The target is a DUF6673 family protein from Faecalitalea cylindroides, possibly a single domain of it.

Target sequence: MKTKINGKNISFNMYDMKDAKKYEDALKVLSEEEQAIQSSVAKMEDEEISMFVFLEKQINMIKKFFISTTGVDVIGDCTDLLAAREMYDQLLKAIKSDQKKIAPFSTKRIH

Starting nanobody, numbered sequentially along the chain: QVQLQESGGGLVQPGGSLRLSCAASGTGSSLLSVGWYRQAPGKERELVASIFLLGTIKYAESVEGRFTISRDNVKNTLYLQMNSLKPEDTAMYYCRDYYSNSWGQGTQVTVSS

Folding the sequences together gives this model.
Amino acid sequence: MKTKINGKNISFNMYDMKDAKKYEDALKVLSEEEQAIQSSVAKMEDEEISMFVFLEKQINMIKKFFISTTGVDVIGDCTDLLAAREMYDQLLKAIKSDQKKIAPFSTKRIH
Amino acid sequence: QVQLQESGGGLVQPGGSLRLSCAASGTGSSLLSVGWYRQAPGKERELVASIFLLGTIKYAESVEGRFTISRDNVKNTLYLQMNSLKPEDTAMYYCRDYYSNSWGQGTQVTVSS
């Protein structure tokens, strides 16, 4: 798949074992990081959370995901969490759309 | 300012089910990073389930496999589907928006024979 997100060219091939592994590993790390941020928020006893730290951690989490999957720092200088989330959604949509183009038909058609 | 309103609580027998809802309104009322909490009489408020910005979900160990958190960003509503309810699940249930640190007023769930 080839697409452009935040003005940056991205190529990713879900049918390449190297790229598929990068994606699977990156999703696991993303899930672990988001859960860690959640535990920090949920355990704040005074219910005061530094908004800057909360936003920074989430933007950095998304930045790491892009670098791990695509090798490109798509987030760059973005400081807007909702914009970063939109870029993340664009990547997932592009990957899912590319998977639909090549429906699995090999072994099922033989058997 | 985010305003949260829970509903769906009630009296149910052990093994029964309830679906809680939390409707959000007001400025900045997108349910992007949110959770359900509960407080039983004589106990501290505890986290039940969270769903975060990117859709990662975490449950308290005591409810995992029985409860399902979800959200509808179009309706701006957070849900908690509670199945296989036990007397130990009896509590006041609250929703919380993590960005605004806003809480709802709560909805009572009572599980009794």
């Amino acid at each position: 798949m080839k697409t452009k997100i935040n003005g940056k060219n991205i190529s990713f091939n879900m049918y390449d074992m190297k790229d598929a592994k990068k994606y699977e590993d990156a999703l696991k790390v993303l899930s672990e990081e988001e859960q860690a941020i959640q535990s920090s928020v949920a355990k704040m006893e005074d219910e005061e959370i530094s908004m800057f730290v909360f936003l920074e951690k989430q933007i950095n989490m998304i930045k790491k995901f892009f670098i791990s999957t695509t090798g490109v720092d798509v987030i760059g200088d973005c400081t807007d969490l909702l914009a970063a989330r939109e870029m993340y959604d664009q990547l997932l949509k592009a990957i899912k759309s590319d998977q639909k183009k090549i429906a699995p038909f090999s072994t099922k058609r033989i058997h | 300012q985010v305003q949260l309103q829970e509903s769906g609580g009630g009296l149910v027998q052990p093994g029964g089910s309830l679906r809680l809802s939390c409707a959000a309104s007001g400025t900045g009322s997108s349910l992007l990073s949110v959770g359900w909490y509960r407080q039983a009489p004589g106990k501290e408020r505890e986290l039940v389930a969270s769903i975060f910005l990117l859709g990662t979900i975490k449950y308290a160990e005591s409810v995992e496999g029985r409860f399902t958190i979800s959200r509808d960003n179009v309706k701006n509503t957070l849900y908690l589907q509670m199945n296989s309810l036990k007397p130990e699940d009896t509590a006041m249930y609250y929703c919380r928006d993590y960005y605004s640190n806003s809480w709802g007023q709560g909805t009572q769930v009572t599980v009794s024979s």

Every structure and binding outcome here is a computed prediction, and nothing has been measured.

Swapped into the starting design, leucine 54 to isoleucine and tyrosine 99 to tryptophan are predicted to impair binding. Binder Leu54, in CDR2, nestles among target Leu30, Met61, Ile62 and Tyr88, while Tyr99, in CDR3, hydrogen-bonds to target Gln58. The variant cannot be placed reliably, and either change of shape could be responsible.

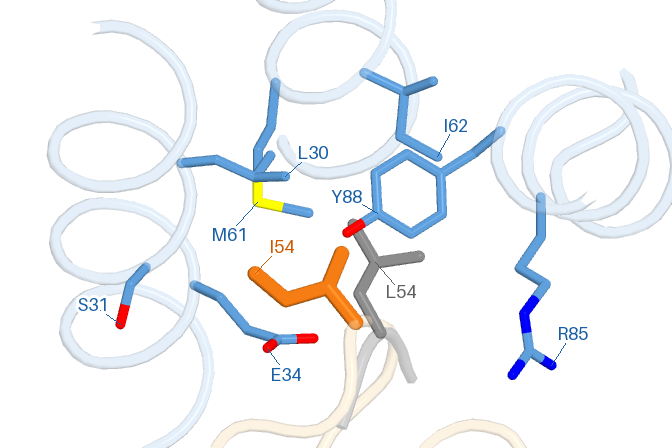
Leucine 54 to isoleucine near target Leu30, Met61, Ile62 and Tyr88, with the old side chain gray, the new one orange and target residues blue. In every panel, a dashed line is a polar contact in that particular model; a bond that most other predictions lack is treated as absent in the text.

Predicted affinity after asparagine 101 to glycine stands about level with that of the running best, still the starting design. Neither residue makes steady target contact from this CDR3 position, and the mutation is not kept.

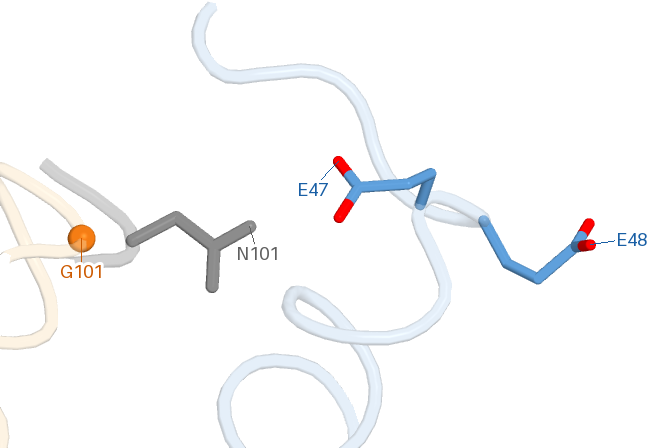
Asparagine 101 to glycine, with target Glu47 and Glu48.

Following serine 50 to lysine and isoleucine 57 to alanine, the complex shows impaired predicted binding. Neither original CDR2 residue holds a steady target contact, and the variant's pose is uncertain, so the contacts do not explain the loss.

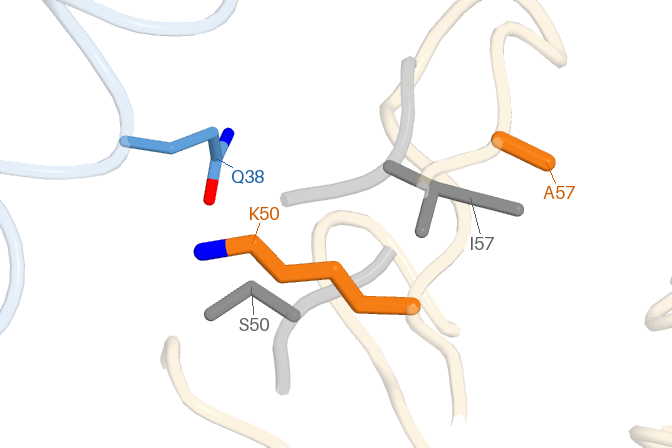
Serine 50 to lysine and isoleucine 57 to alanine, with target Gln38.

The asparagine 101 to arginine mutant looks like an improvement in the predictions and becomes the running best. Where asparagine had no steady partner, the longer side chain grazes target Glu48, Ser50 and Met51. Its positive charge plausibly suits this acidic loop.

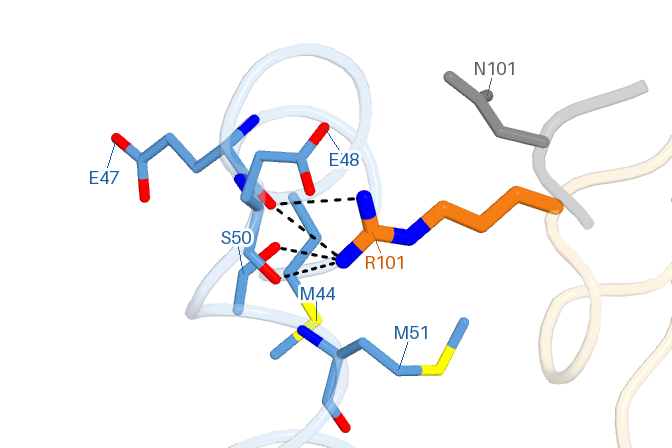
Asparagine 101 to arginine, with target Glu47, Glu48, Ser50 and Met51.

Versus the running best, the variant with serine 50 to lysine, leucine 53 to tyrosine and arginine 96 to tyrosine is predicted to be a much weaker binder. Binder Leu53 lies against target Leu81 and Arg85, whereas Arg96 only brushes target Val41. No dependable pose emerges. Crowding at binder position 53 is possible, but Lys50 has also appeared in an earlier loss.

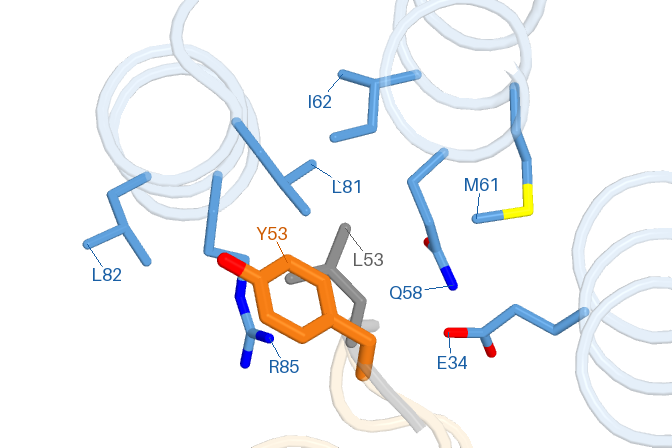
Leucine 53 to tyrosine, with target Glu34, Leu81 and Arg85.

Introduced into the running best, serine 33 to phenylalanine lowers predicted binding. This CDR1 serine has no steady partner, while the ring meets target Ile37, Val41, Phe54 and Gln58. The added contacts do not explain the loss, although pressing a bulky nonpolar group against the glutamine may be costly.

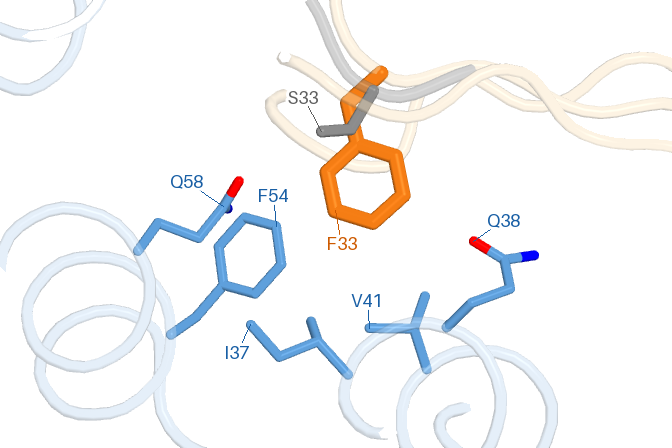
Serine 33 to phenylalanine, with target Ile37, Val41, Phe54 and Gln58.

Computed affinity after leucine 54 to histidine, tyrosine 98 to phenylalanine and arginine 101 to phenylalanine falls far below that of the running best. The pose shifts, and binder residue 54 leaves its hydrophobic pocket for target Tyr23 and Leu27. Binder residue 98 moves from target Val41 to Glu34 and Gln38, and binder Phe101 meets target Met51, Phe54 and Leu55. These contacts apparently cannot replace the pocket and the lost CDR2 backbone bonds to target Glu34.

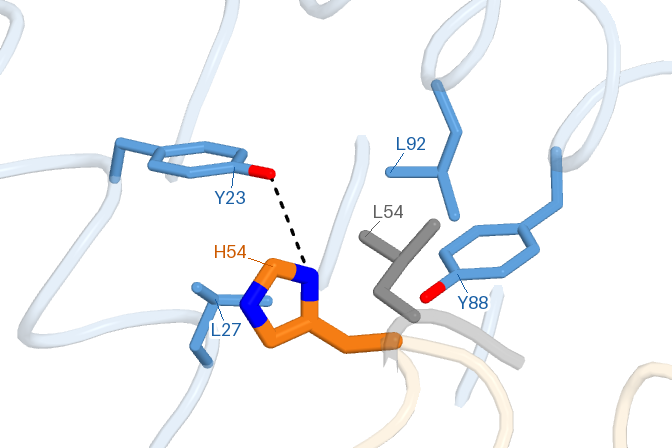
Leucine 54 to histidine, with the old binder laid onto the new pose, near target Tyr23, Leu27 and Tyr88.

With threonine 56 to serine and lysine 58 to glutamine, the complex shows improved predicted binding, and both are carried forward. Binder Ser56 retains a hydrogen bond to target Glu34, with less packing than threonine. Binder Gln58 hydrogen-bonds to target Ser39, where the lysine in the running best only skims target Gln35. A neutral amide may suit this polar helix face, though neither mutation is tested alone.

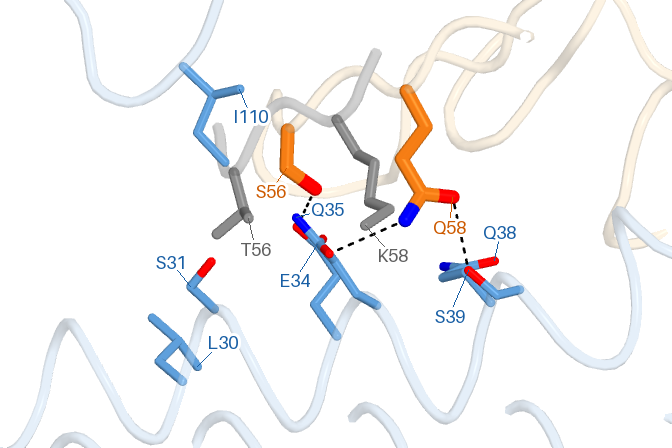
Threonine 56 to serine and lysine 58 to glutamine, with target Glu34, Gln35, Gln38 and Ser39.

The mutant combining phenylalanine 52 to glutamine, leucine 53 to aspartate and arginine 101 to histidine looks like a large step backward in the predictions. Its placement is unresolved. It gives up the binder's ring against target Glu34, Gln35 and Gln38, and the arginine that now bonds to the backbone of target Glu47 and Ile49. Aspartate would also bring negative charge near target Glu34 and Leu81.

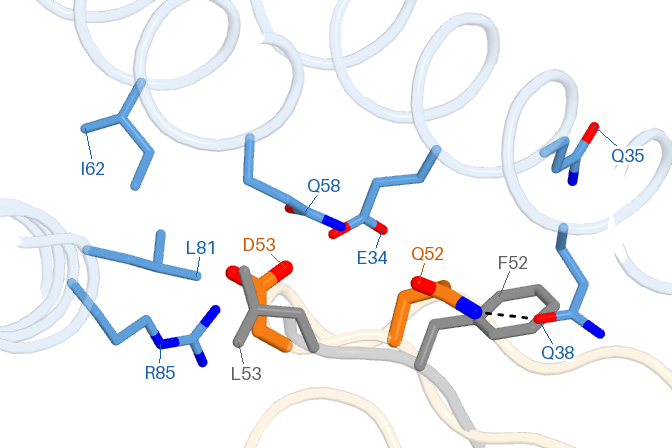
Leucine 53 to aspartate and phenylalanine 52 to glutamine, with target Glu34, Gln38, Leu81 and Arg85.

Against the running best, the variant with leucine 54 to glutamate, serine 56 to leucine and glutamine 58 to leucine is expected to bind far more weakly. No credible pose is found. The mutations invert the local chemistry, offering a charge to the hydrophobic pocket and nonpolar side chains to the hydrogen-bonding target residues Glu34 and Ser39.

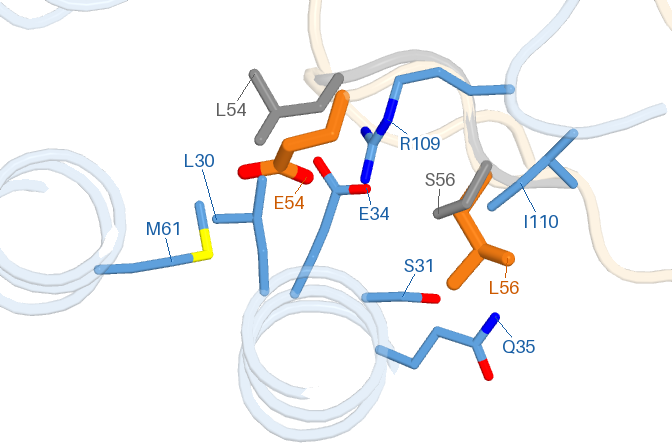
Leucine 54 to glutamate and serine 56 to leucine, laid onto the earlier design's pose, with target Leu30, Glu34 and Met61.

Swapped into the running best, phenylalanine 52 to leucine impairs predicted binding. Leucine still touches target Glu34, Gln35 and Gln38, but binder Tyr37 loses contact with target Met44, and binder Leu47 and Tyr98 with target Ala42. The broad ring may help seat the rest of the interface.

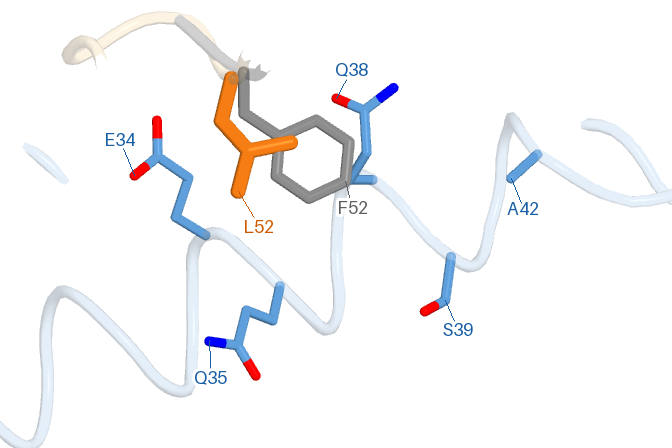
Phenylalanine 52 to leucine, with target Glu34, Gln35, Gln38 and Ala42.

Modelled affinity after leucine 54 to arginine and serine 100 to alanine stands far below that of the running best. The variant has no trustworthy pose. Binder Ser100 only grazes target Met51, so the likelier cause is a long, charged side chain in the nonpolar pocket beside target Arg85.

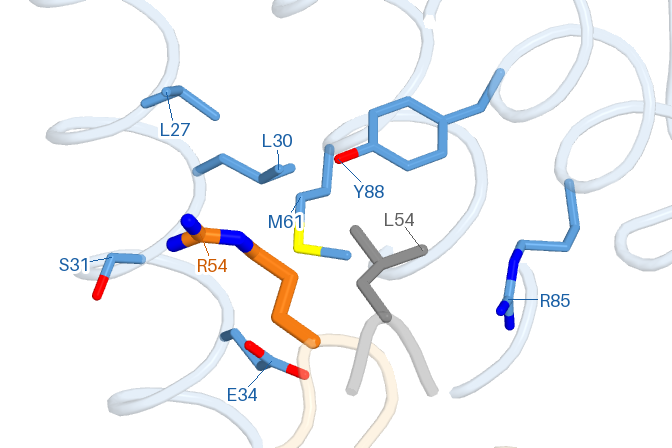
Leucine 54 to arginine, with target Leu30, Met61, Arg85 and Tyr88.

Following leucine 53 to tryptophan, the complex shows severely impaired predicted binding. The indole reaches target Met61, Ile62 and Tyr88, giving up leucine's contact with target Leu81 and the backbone bond to target Arg85. Binder Leu54 loses target Met61, which suggests that the oversized ring intrudes on its neighbor's pocket.

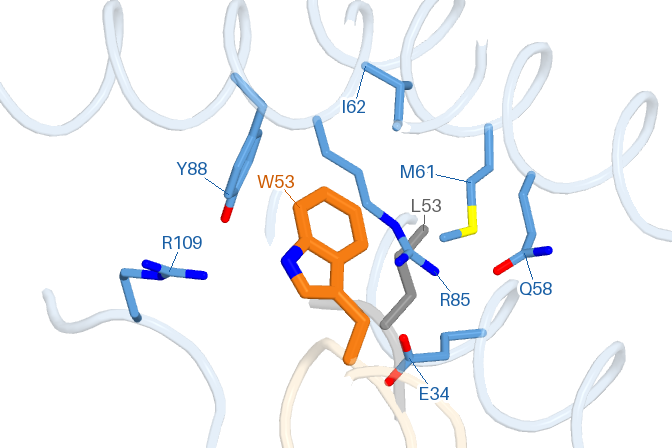
Leucine 53 to tryptophan, with target Met61, Ile62, Arg85 and Tyr88.

The mutant carrying serine 33 to asparagine, glycine 55 to asparagine and arginine 96 to lysine looks like a gain in the predictions and becomes the running best. The pose shifts. Binder residue 33 trades a hydrogen bond with target Gln38 for one with target Gln58 and rests against target Phe54, while binder Ser50 takes up Gln38. The salt bridge from binder residue 96 moves from target Glu47 to Asp46, and binder residue 55 stays peripheral. Better polar pairing may explain the gain, but no single mutation can be credited.

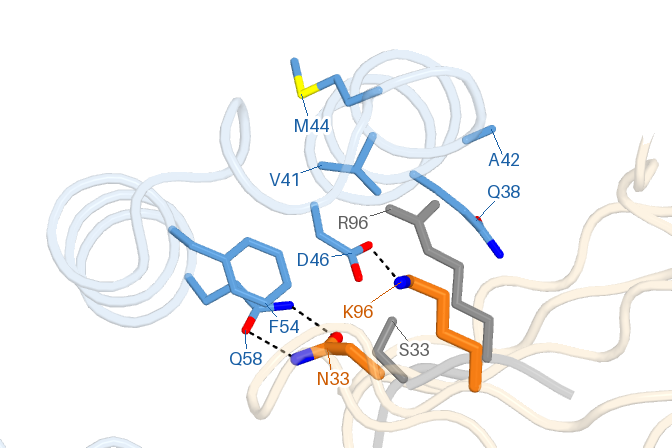
Arginine 96 to lysine and serine 33 to asparagine, with target Gln38, Asp46, Phe54 and Gln58.

Versus the running best, the leucine 32 to isoleucine variant is predicted to be about an equally good binder, and it is not kept. Both isomers lean on target Leu82 from CDR1, suggesting a contact tolerant of shape.

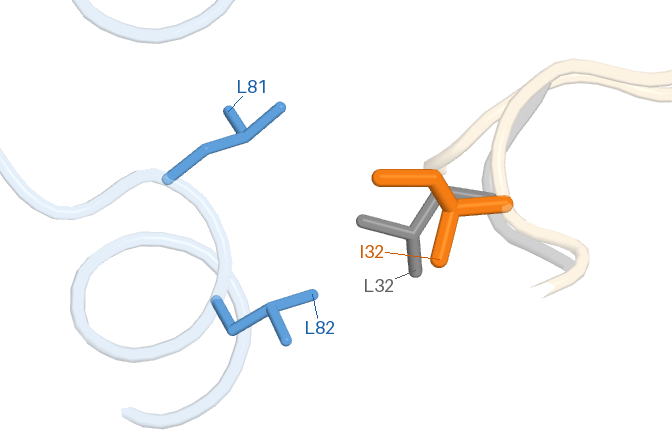
Leucine 32 to isoleucine, with target Leu81 and Leu82.

Placed in the running best, leucine 54 to glycine and asparagine 55 to leucine sharply reduce predicted binding. The pose becomes uncertain. Glycine would leave the hydrophobic pocket empty, and a leucine at binder position 55, which only skirts target Glu34 and Arg85, is unlikely to refill it.

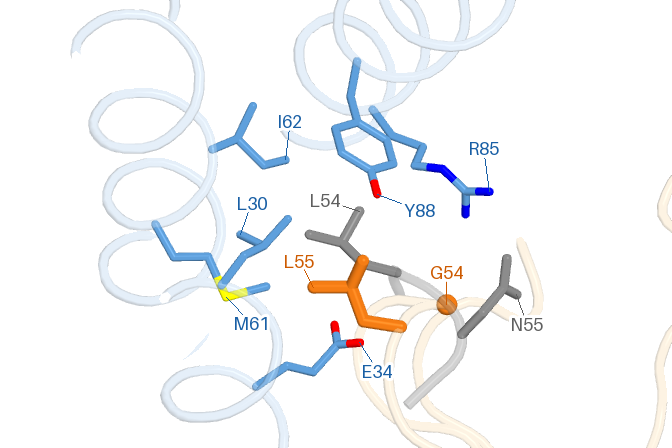
Leucine 54 to glycine and asparagine 55 to leucine, laid onto the earlier design's pose, with target Leu30, Met61, Ile62 and Tyr88.

Predicted affinity after leucine 32 to valine and tyrosine 99 to threonine stands above that of the running best, and both are kept. Valine preserves the contact with target Leu82. Threonine only brushes target Phe54 and Leu55, where tyrosine lay firmly, but binder Arg101 now settles against target Met51. Reduced bulk may let CDR3 fit better, though the two effects are not separated.

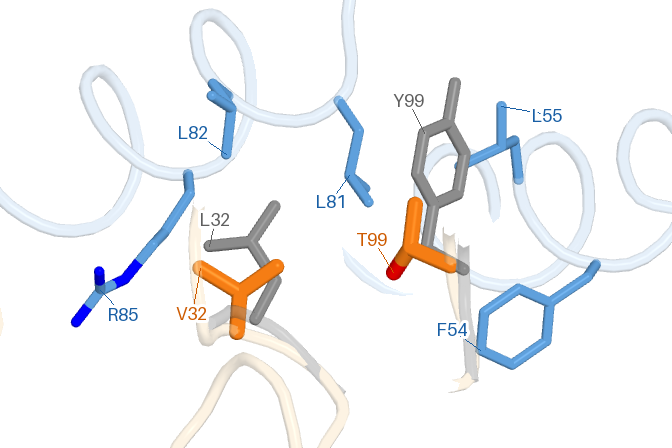
Tyrosine 99 to threonine and leucine 32 to valine, with target Phe54, Leu55 and Leu82.

This variant is the overall best, with a confidently modelled interface and far better predicted binding than the start. It carries Val32, Asn33, Asn55, Ser56, Gln58, Lys96, Thr99 and Arg101.

Final sequence: QVQLQESGGGLVQPGGSLRLSCAASGTGSSLVNVGWYRQAPGKERELVASIFLLNSIQYAESVEGRFTISRDNVKNTLYLQMNSLKPEDTAMYYCKDYTSRSWGQGTQVTVSS

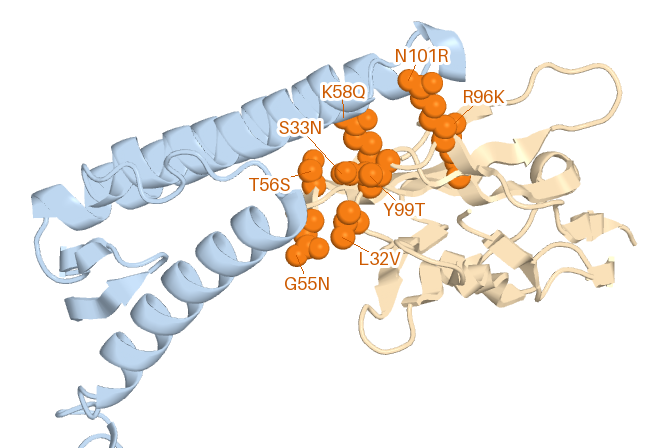
The final complex, with the target pale blue, the binder pale orange and side chains that differ from the start as orange spheres.

The predictions favor a hydrophobic CDR2 core. Binder Leu54 fills the pocket of target Leu30, Met61, Ile62 and Tyr88, and binder Leu53 lies against target Leu81 and Arg85, with both backbones bonding to target Glu34. Binder Phe52 covers target Ile37, Gln38 and Val41.

Around this core they favor compact polar binder residues: Asn33 for target Gln58, Ser50 and Ser56 for target Gln38, and Gln58 for target Ser39. Positive charge at binder positions 96 and 101 suits the acidic region around target Asp46. Binder position 32 accepts several aliphatic residues, and position 99 does not need a ring.

The predictions disfavor bulky aromatics at binder positions 33 and 53, and leucine in place of binder Phe52. Every variant that replaces binder Leu54 or puts lysine at binder position 50 also fares worse, although each carries other mutations too.